# Tuning a nanobody against a BclA C-terminal domain protein

An aspartate in a loop of the target meets the starting nanobody's CDR3, forming hydrogen bonds through both its side chain and its backbone. It belongs to a BclA C-terminal domain-containing protein from the Terrabacteria group.

Target sequence: MPPDNAATVAPGTDVDFPQDGPTSGAAIVRTGPSTFNLSAIGTYQVLFQVSVSEAGQLVLTLDSGAGAVEQSYTVVGRATGTSQIVGMALVQTTVINSILTVRNPASESTALTITPLAGGTEPVSAHLVIMQIA

Starting nanobody: EVQLVESGGGLVQPGRSLTLSCAASGFTSSFDSMTWYRQAPGKQRELVAFIWGEKIYYADSVKGRFTISRDNAKNSIYLQMNSLRPEDTALYYCAAYSKYGPDGKHSVAYWGQGTQVTVSS

All structures and outcomes here come from computation, and no experiment confirms them. Numbering is sequential along each chain rather than by an antibody scheme, and the target's aspartate is Asp14. Each trial makes replacements in the working design, the best nanobody so far, and is compared with it.

## Trial 1: Tyr97Glu

Q: What happens when a CDR3 tyrosine becomes glutamate?

A: The variant is a far poorer predicted binder. Tyr97 hydrogen-bonds to target Asp14 and Ser34 and rests against Thr35. An acid may be unwelcome beside Asp14, but the variant cannot be placed reliably enough to tell.

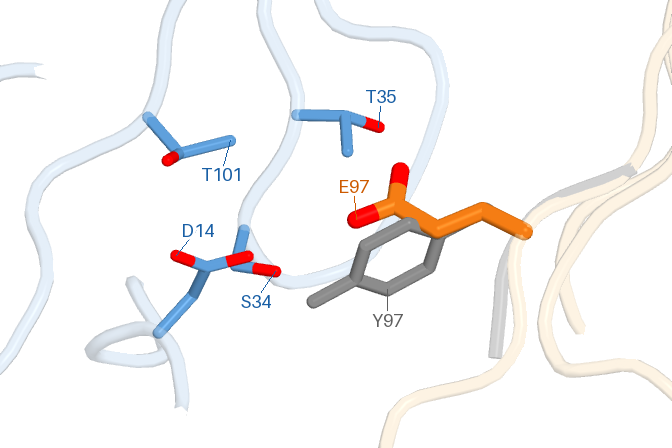
Tyr97Glu overlaid on the earlier pose near target Asp14, Ser34 and Thr35, with the old side chain gray, the new one orange and target residues blue. In every panel, a dashed line is a polar contact in that particular model; the text goes by what most predictions agree on, which may be fewer bonds.

## Trial 2: Ser33Asp + Phe50Asn + Tyr97Val

Q: How does one replacement in each CDR fare?

A: The trio scores far below the working design. It removes the Phe50 ring, which covers target Val29, Arg30 and Thr31, and the bonding hydroxyl of Tyr97. No dependable pose emerges, and the blame cannot be divided.

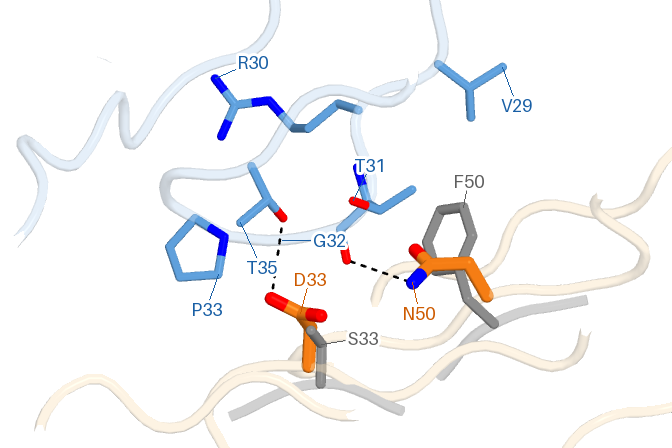
Ser33Asp + Phe50Asn beside target Val29 through Pro33 and Thr35.

## Trial 3: Pro102Ser + Asp103Ser + Lys105Gly

Q: What do smaller residues in mid-CDR3 do?

A: They give a better predicted binder and are carried forward. Binder positions 102 and 103 make no lasting contact before or after, and 105 only grazes the target. Framework Arg45 gains a hydrogen bond to the backbone of target Asn97, but the local contacts do not explain the gain.

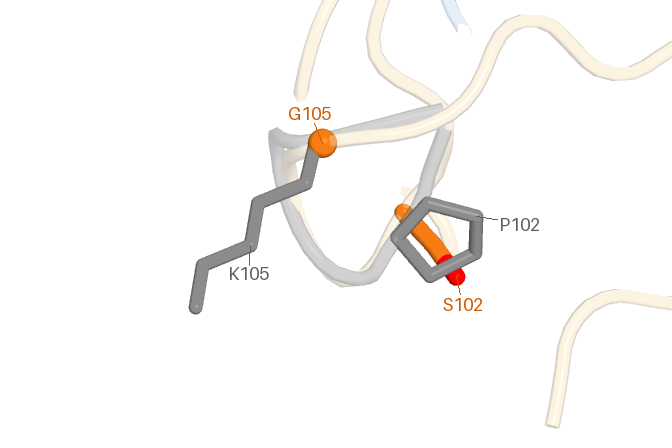
Lys105Gly + Pro102Ser, with no target residue near enough to draw.

## Trial 4: Ser33Phe + Tyr97Phe + Ala109Ile

Q: What if these positions become more hydrophobic?

A: This is expected to reduce affinity sharply, and the binding mode becomes uncertain. Phe97 lacks the hydroxyl for bonding to target Asp14 and Ser34, while Phe33 may crowd target Thr31 and Gly32. Neither effect is isolated.

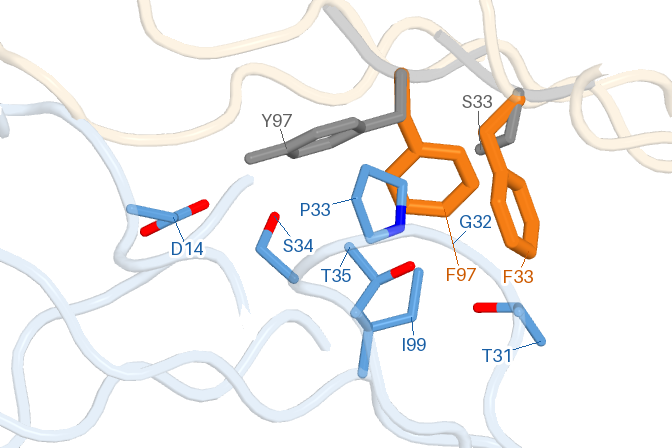
Tyr97Phe + Ser33Phe overlaid on the earlier pose near target Asp14 and Thr31 through Thr35.

## Trial 5: Lys55Pro

Q: How does proline compare with lysine in CDR2?

A: It scores far below lysine. The salt bridge from Lys55 to target Asp20 disappears, and proline makes no stable contact in return. The lost charge probably matters, though proline may also strain the loop.

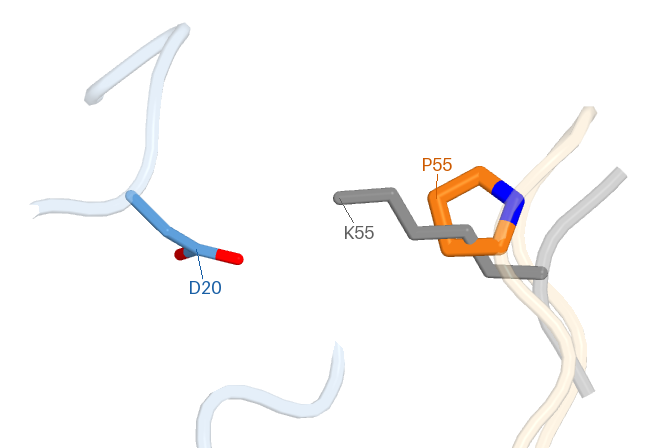
Lys55Pro beside target Asp20.

## Trial 6: Phe50Asn

Q: What does asparagine at position 50 do alone?

A: It is expected to enhance affinity and joins the working design. Phe50 lies across target Val29, Arg30 and Thr31, whereas Asn50 touches Thr31 and hydrogen-bonds to its backbone. Binder Asp32 also settles against target Pro33. These gains apparently outweigh some lost framework contacts, and Asn50 alone is unlikely to explain trial 2.

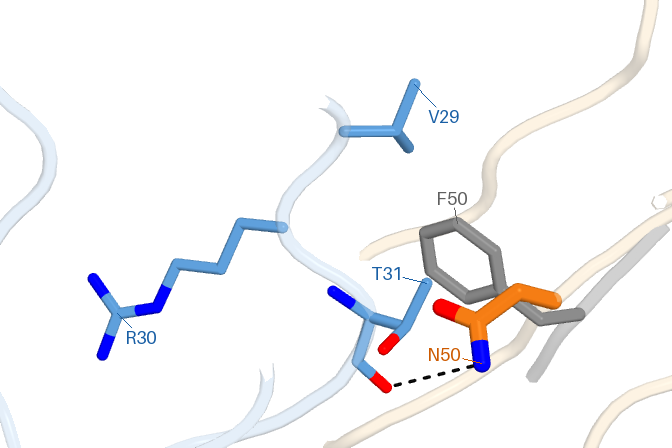
Phe50Asn beside target Val29, Arg30 and Thr31.

## Trial 7: Trp52Tyr + Ser107Pro + Ala109Arg

Q: What follows from a smaller aromatic, a proline and an arginine?

A: The result is a poorer predicted binder. Tyr52 keeps the tryptophan's packing and adds a hydrogen bond to target Arg30, and Arg109 reaches target Ile99. Pro107, however, loses serine's hydrogen bonds to target Gly12 and Asp14, a plausible cost.

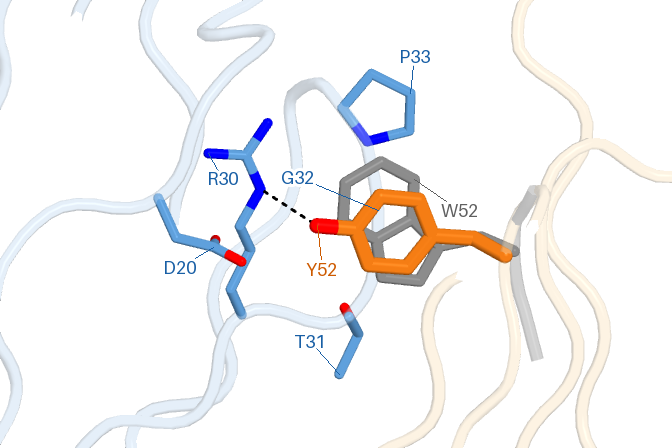
Trp52Tyr beside target Arg30 through Pro33.

## Trial 8: Asn50Phe + Ser102Ala + Gly105Lys

Q: What if Phe50 and Lys105 return, with alanine at 102?

A: The variant scores below the working design. Phe50 touches target Arg30 and Thr31 but gives up the hydrogen bond to the Thr31 backbone, while the other replacements change few contacts. Trial 6 makes position 50 the likeliest cause.

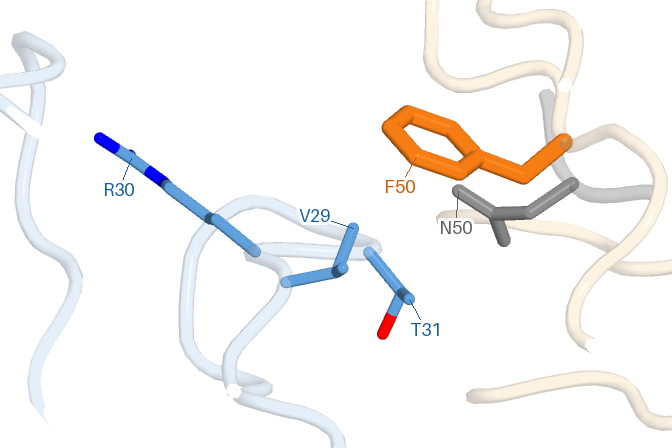
Asn50Phe beside target Val29, Arg30 and Thr31.

## Trial 9: Trp52Tyr + Tyr100Arg + Ser107Gly

Q: How does Tyr52 fare with different CDR3 partners?

A: This set is a much poorer predicted binder. Tyr52 again bonds to target Arg30, and Arg100 trades packing against target Thr13 for a salt bridge with Asp4. Gly107 keeps the backbone bond to target Gly12 but releases Asp14, and binder Tyr97 loses its bond to target Ser34. The thinner polar network may be responsible.

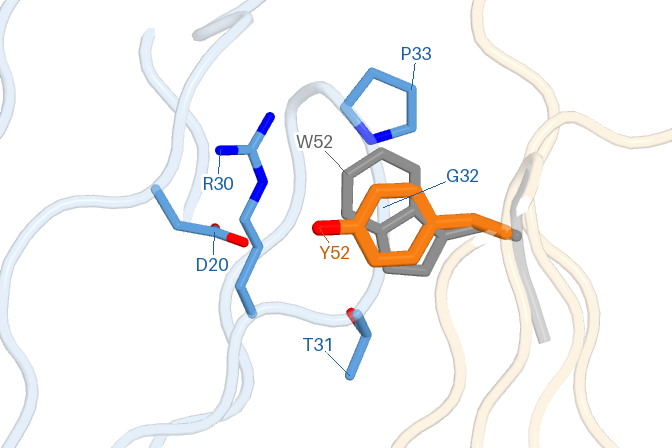
Trp52Tyr with target Asp20 and Arg30 through Pro33.

## Trial 10: Tyr97Glu

Q: What does Glu97 do in the present working design?

A: It is expected to reduce affinity. In a shifted pose, glutamate hydrogen-bonds to target Ser34 and Thr35 but loses Asp14 and sits close to Asp16. Repulsion between like charges probably outweighs the new bonds.

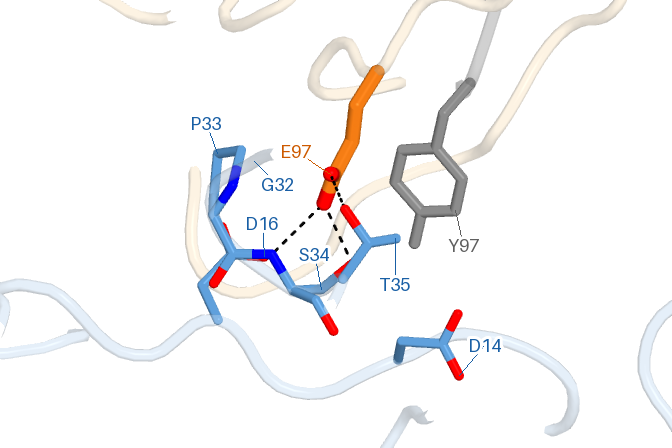
Tyr97Glu near target Asp14, Asp16, Ser34 and Thr35.

## Trial 11: Ser33Arg

Q: What happens when arginine replaces a CDR1 serine?

A: The design scores far below its parent and has no trustworthy pose. Ser33 hydrogen-bonds to the backbone of target Thr31, at a range that may leave no room for arginine.

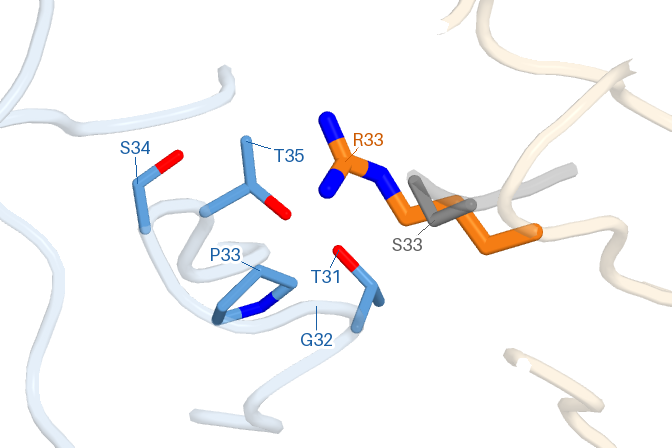
Ser33Arg beside target Thr31 through Thr35.

## Trial 12: Ser33Thr + Tyr97Arg + Lys99Pro

Q: What if a positive charge moves from 99 to 97, with threonine at 33?

A: Predicted affinity falls steeply. Thr33 preserves the bond to target Thr31, but the pose shifts and Arg97 pairs with target Asp63 instead of bonding to Asp14 and Ser34. Pro99 abandons lysine's contacts with target Thr13, Asp14 and Asp16. Either CDR3 replacement could be costly.

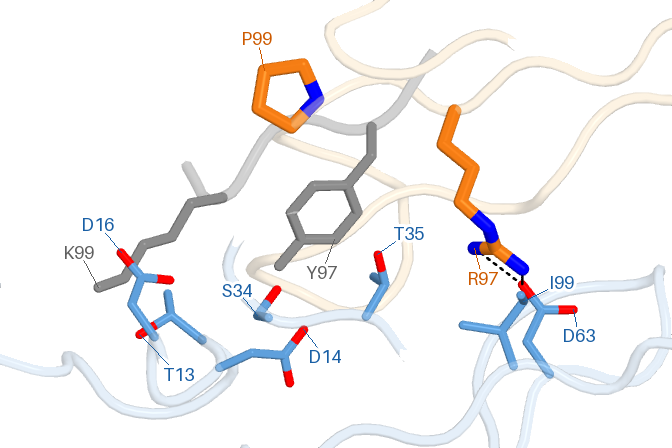
Tyr97Arg + Lys99Pro near target Asp14, Asp16, Thr35 and Asp63.

## Trial 13: Ser107Pro

Q: How does Pro107 fare by itself?

A: It makes a poorer predicted binder. Proline leans on target Thr13 and Arg103, but has neither a hydroxyl nor a backbone NH, and the hydrogen bonds to target Gly12 and Asp14 vanish. This supports the reading of trial 7.

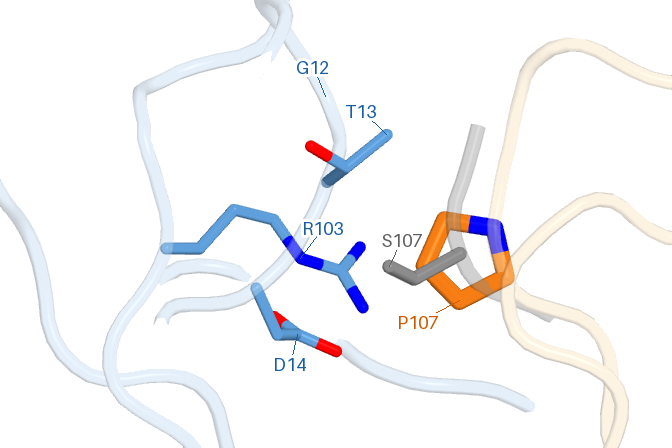
Ser107Pro beside target Gly12, Thr13, Asp14 and Arg103.

## Trial 14: Asp32Glu

Q: Does the length of this CDR1 acid matter?

A: The variant scores about level with the working design, which keeps Asp32. Either acid rests against target Pro33, so the extra carbon seems to add little.

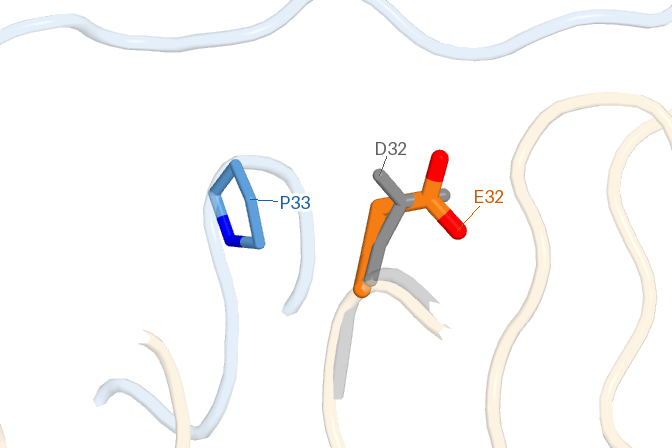
Asp32Glu beside target Pro33.

## Trial 15: Ser33Arg + Trp52Tyr + Ser107Gly

Q: How do these previously tried replacements combine?

A: They are expected to reduce affinity greatly. No reliable pose shows what becomes of the contacts around target Thr31 and Asp14. Arg33 alone behaves similarly in trial 11 and may be sufficient.

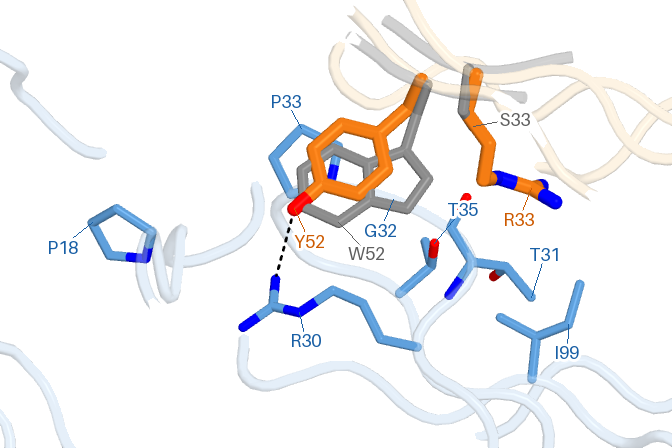
Trp52Tyr + Ser33Arg near target Arg30 through Pro33 and Thr35.

## Trial 16: Ser107Arg

Q: What does arginine at 107 do near the target's acids?

A: It scores far below serine. Arg107 gains a salt bridge to target Asp16 and a hydrogen bond to Ser34, but loses Gly12 and Asp14. Binder Tyr97 and Lys99 also lose hydrogen bonds, suggesting that the long side chain displaces its neighbours.

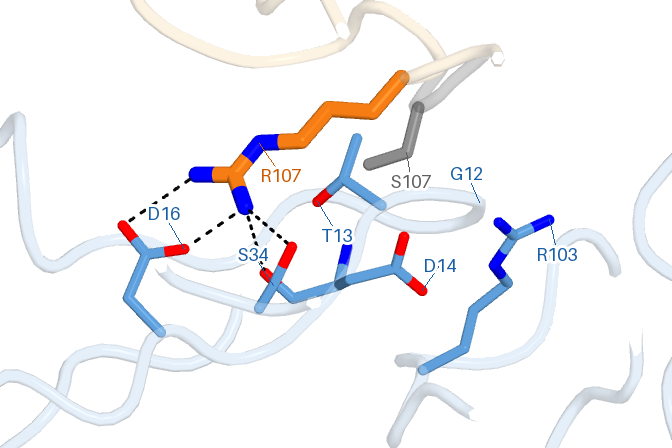
Ser107Arg near target Gly12, Asp14, Asp16 and Ser34.

## Trial 17: Lys55Arg + Gly105Lys + Ala109Arg

Q: What do basic replacements at 55, 105 and 109 do?

A: They yield a better predicted binder, which becomes the working design. Arg55 maintains the salt bridge to target Asp20, and Lys105 only brushes the surface. Where Ala109 has no lasting contact, Arg109 pairs with target Asp63 and lies against Ile99. That is a plausible source of the gain, though no variant isolates it.

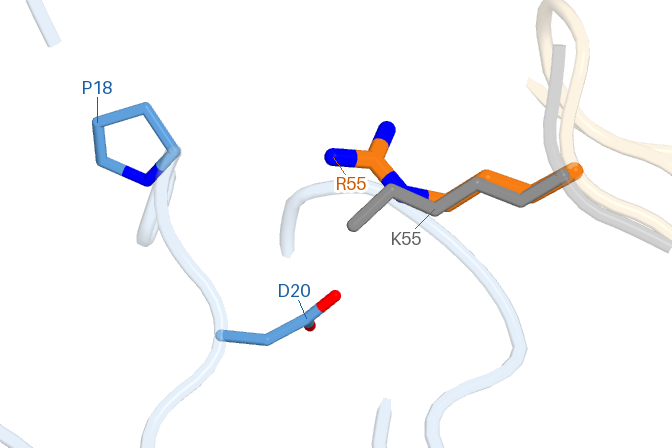
Lys55Arg beside target Pro18 and Asp20.

## Trial 18: Tyr100Arg

Q: How does Arg100 fare alone?

A: Expected affinity is about unchanged, and Tyr100 stays. Arginine exchanges packing against target Thr13 for a hydrogen bond to the Thr8 backbone, while binder Ser107 loses its packing against target Asp14. The trade appears even.

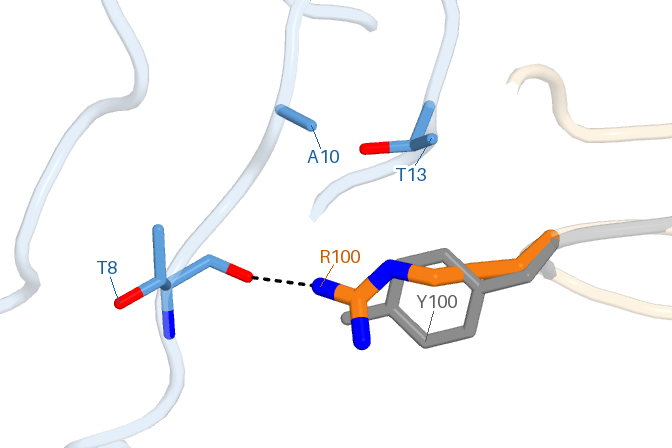
Tyr100Arg near target Thr8, Ala10 and Thr13.

## Phe50Asn + Lys55Arg + Pro102Ser + Asp103Ser + Ala109Arg

The best design overall carries these replacements, with position 105 back at its original lysine. It scores far above the start, and its interface is predicted with confidence.

Final nanobody: EVQLVESGGGLVQPGRSLTLSCAASGFTSSFDSMTWYRQAPGKQRELVANIWGERIYYADSVKGRFTISRDNAKNSIYLQMNSLRPEDTALYYCAAYSKYGSSGKHSVRYWGQGTQVTVSS

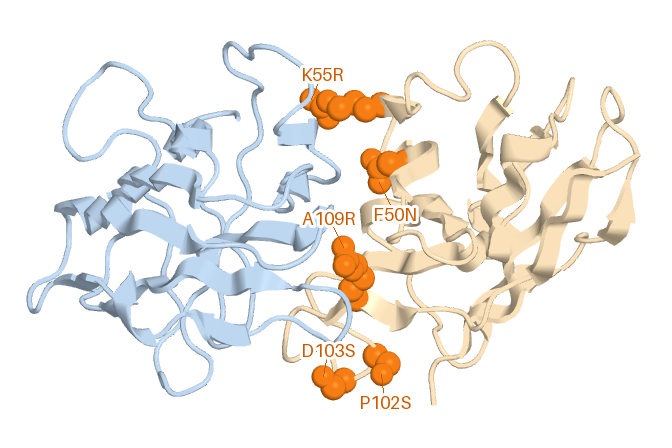
The whole final complex, with the target pale blue, the binder pale orange and side chains that differ from the start as orange spheres.

The predictions favor a CDR3 that holds target Asp14 with hydrogen bonds. Tyrosine at 97 also reaches target Ser34, lysine at 99 pairs with target Asp16, and a small serine at 107 bonds to the backbone of target Gly12.

Along target Arg30 through Pro33, they favor compact polar side chains at binder positions 33 and 50, bonding to the target's Thr31 backbone, with binder Trp52 supplying an aromatic face. A basic residue at 55 suits target Asp20, and arginine at 109 appears to suit target Asp63. Binder positions 32 and 100 tolerate the single replacements tried.

The predictions argue against an acid at binder position 97, bulk at 33 or 107, and proline at 55 or 107. A new salt bridge is not expected to pay if it disrupts the hydrogen bonds around target Asp14.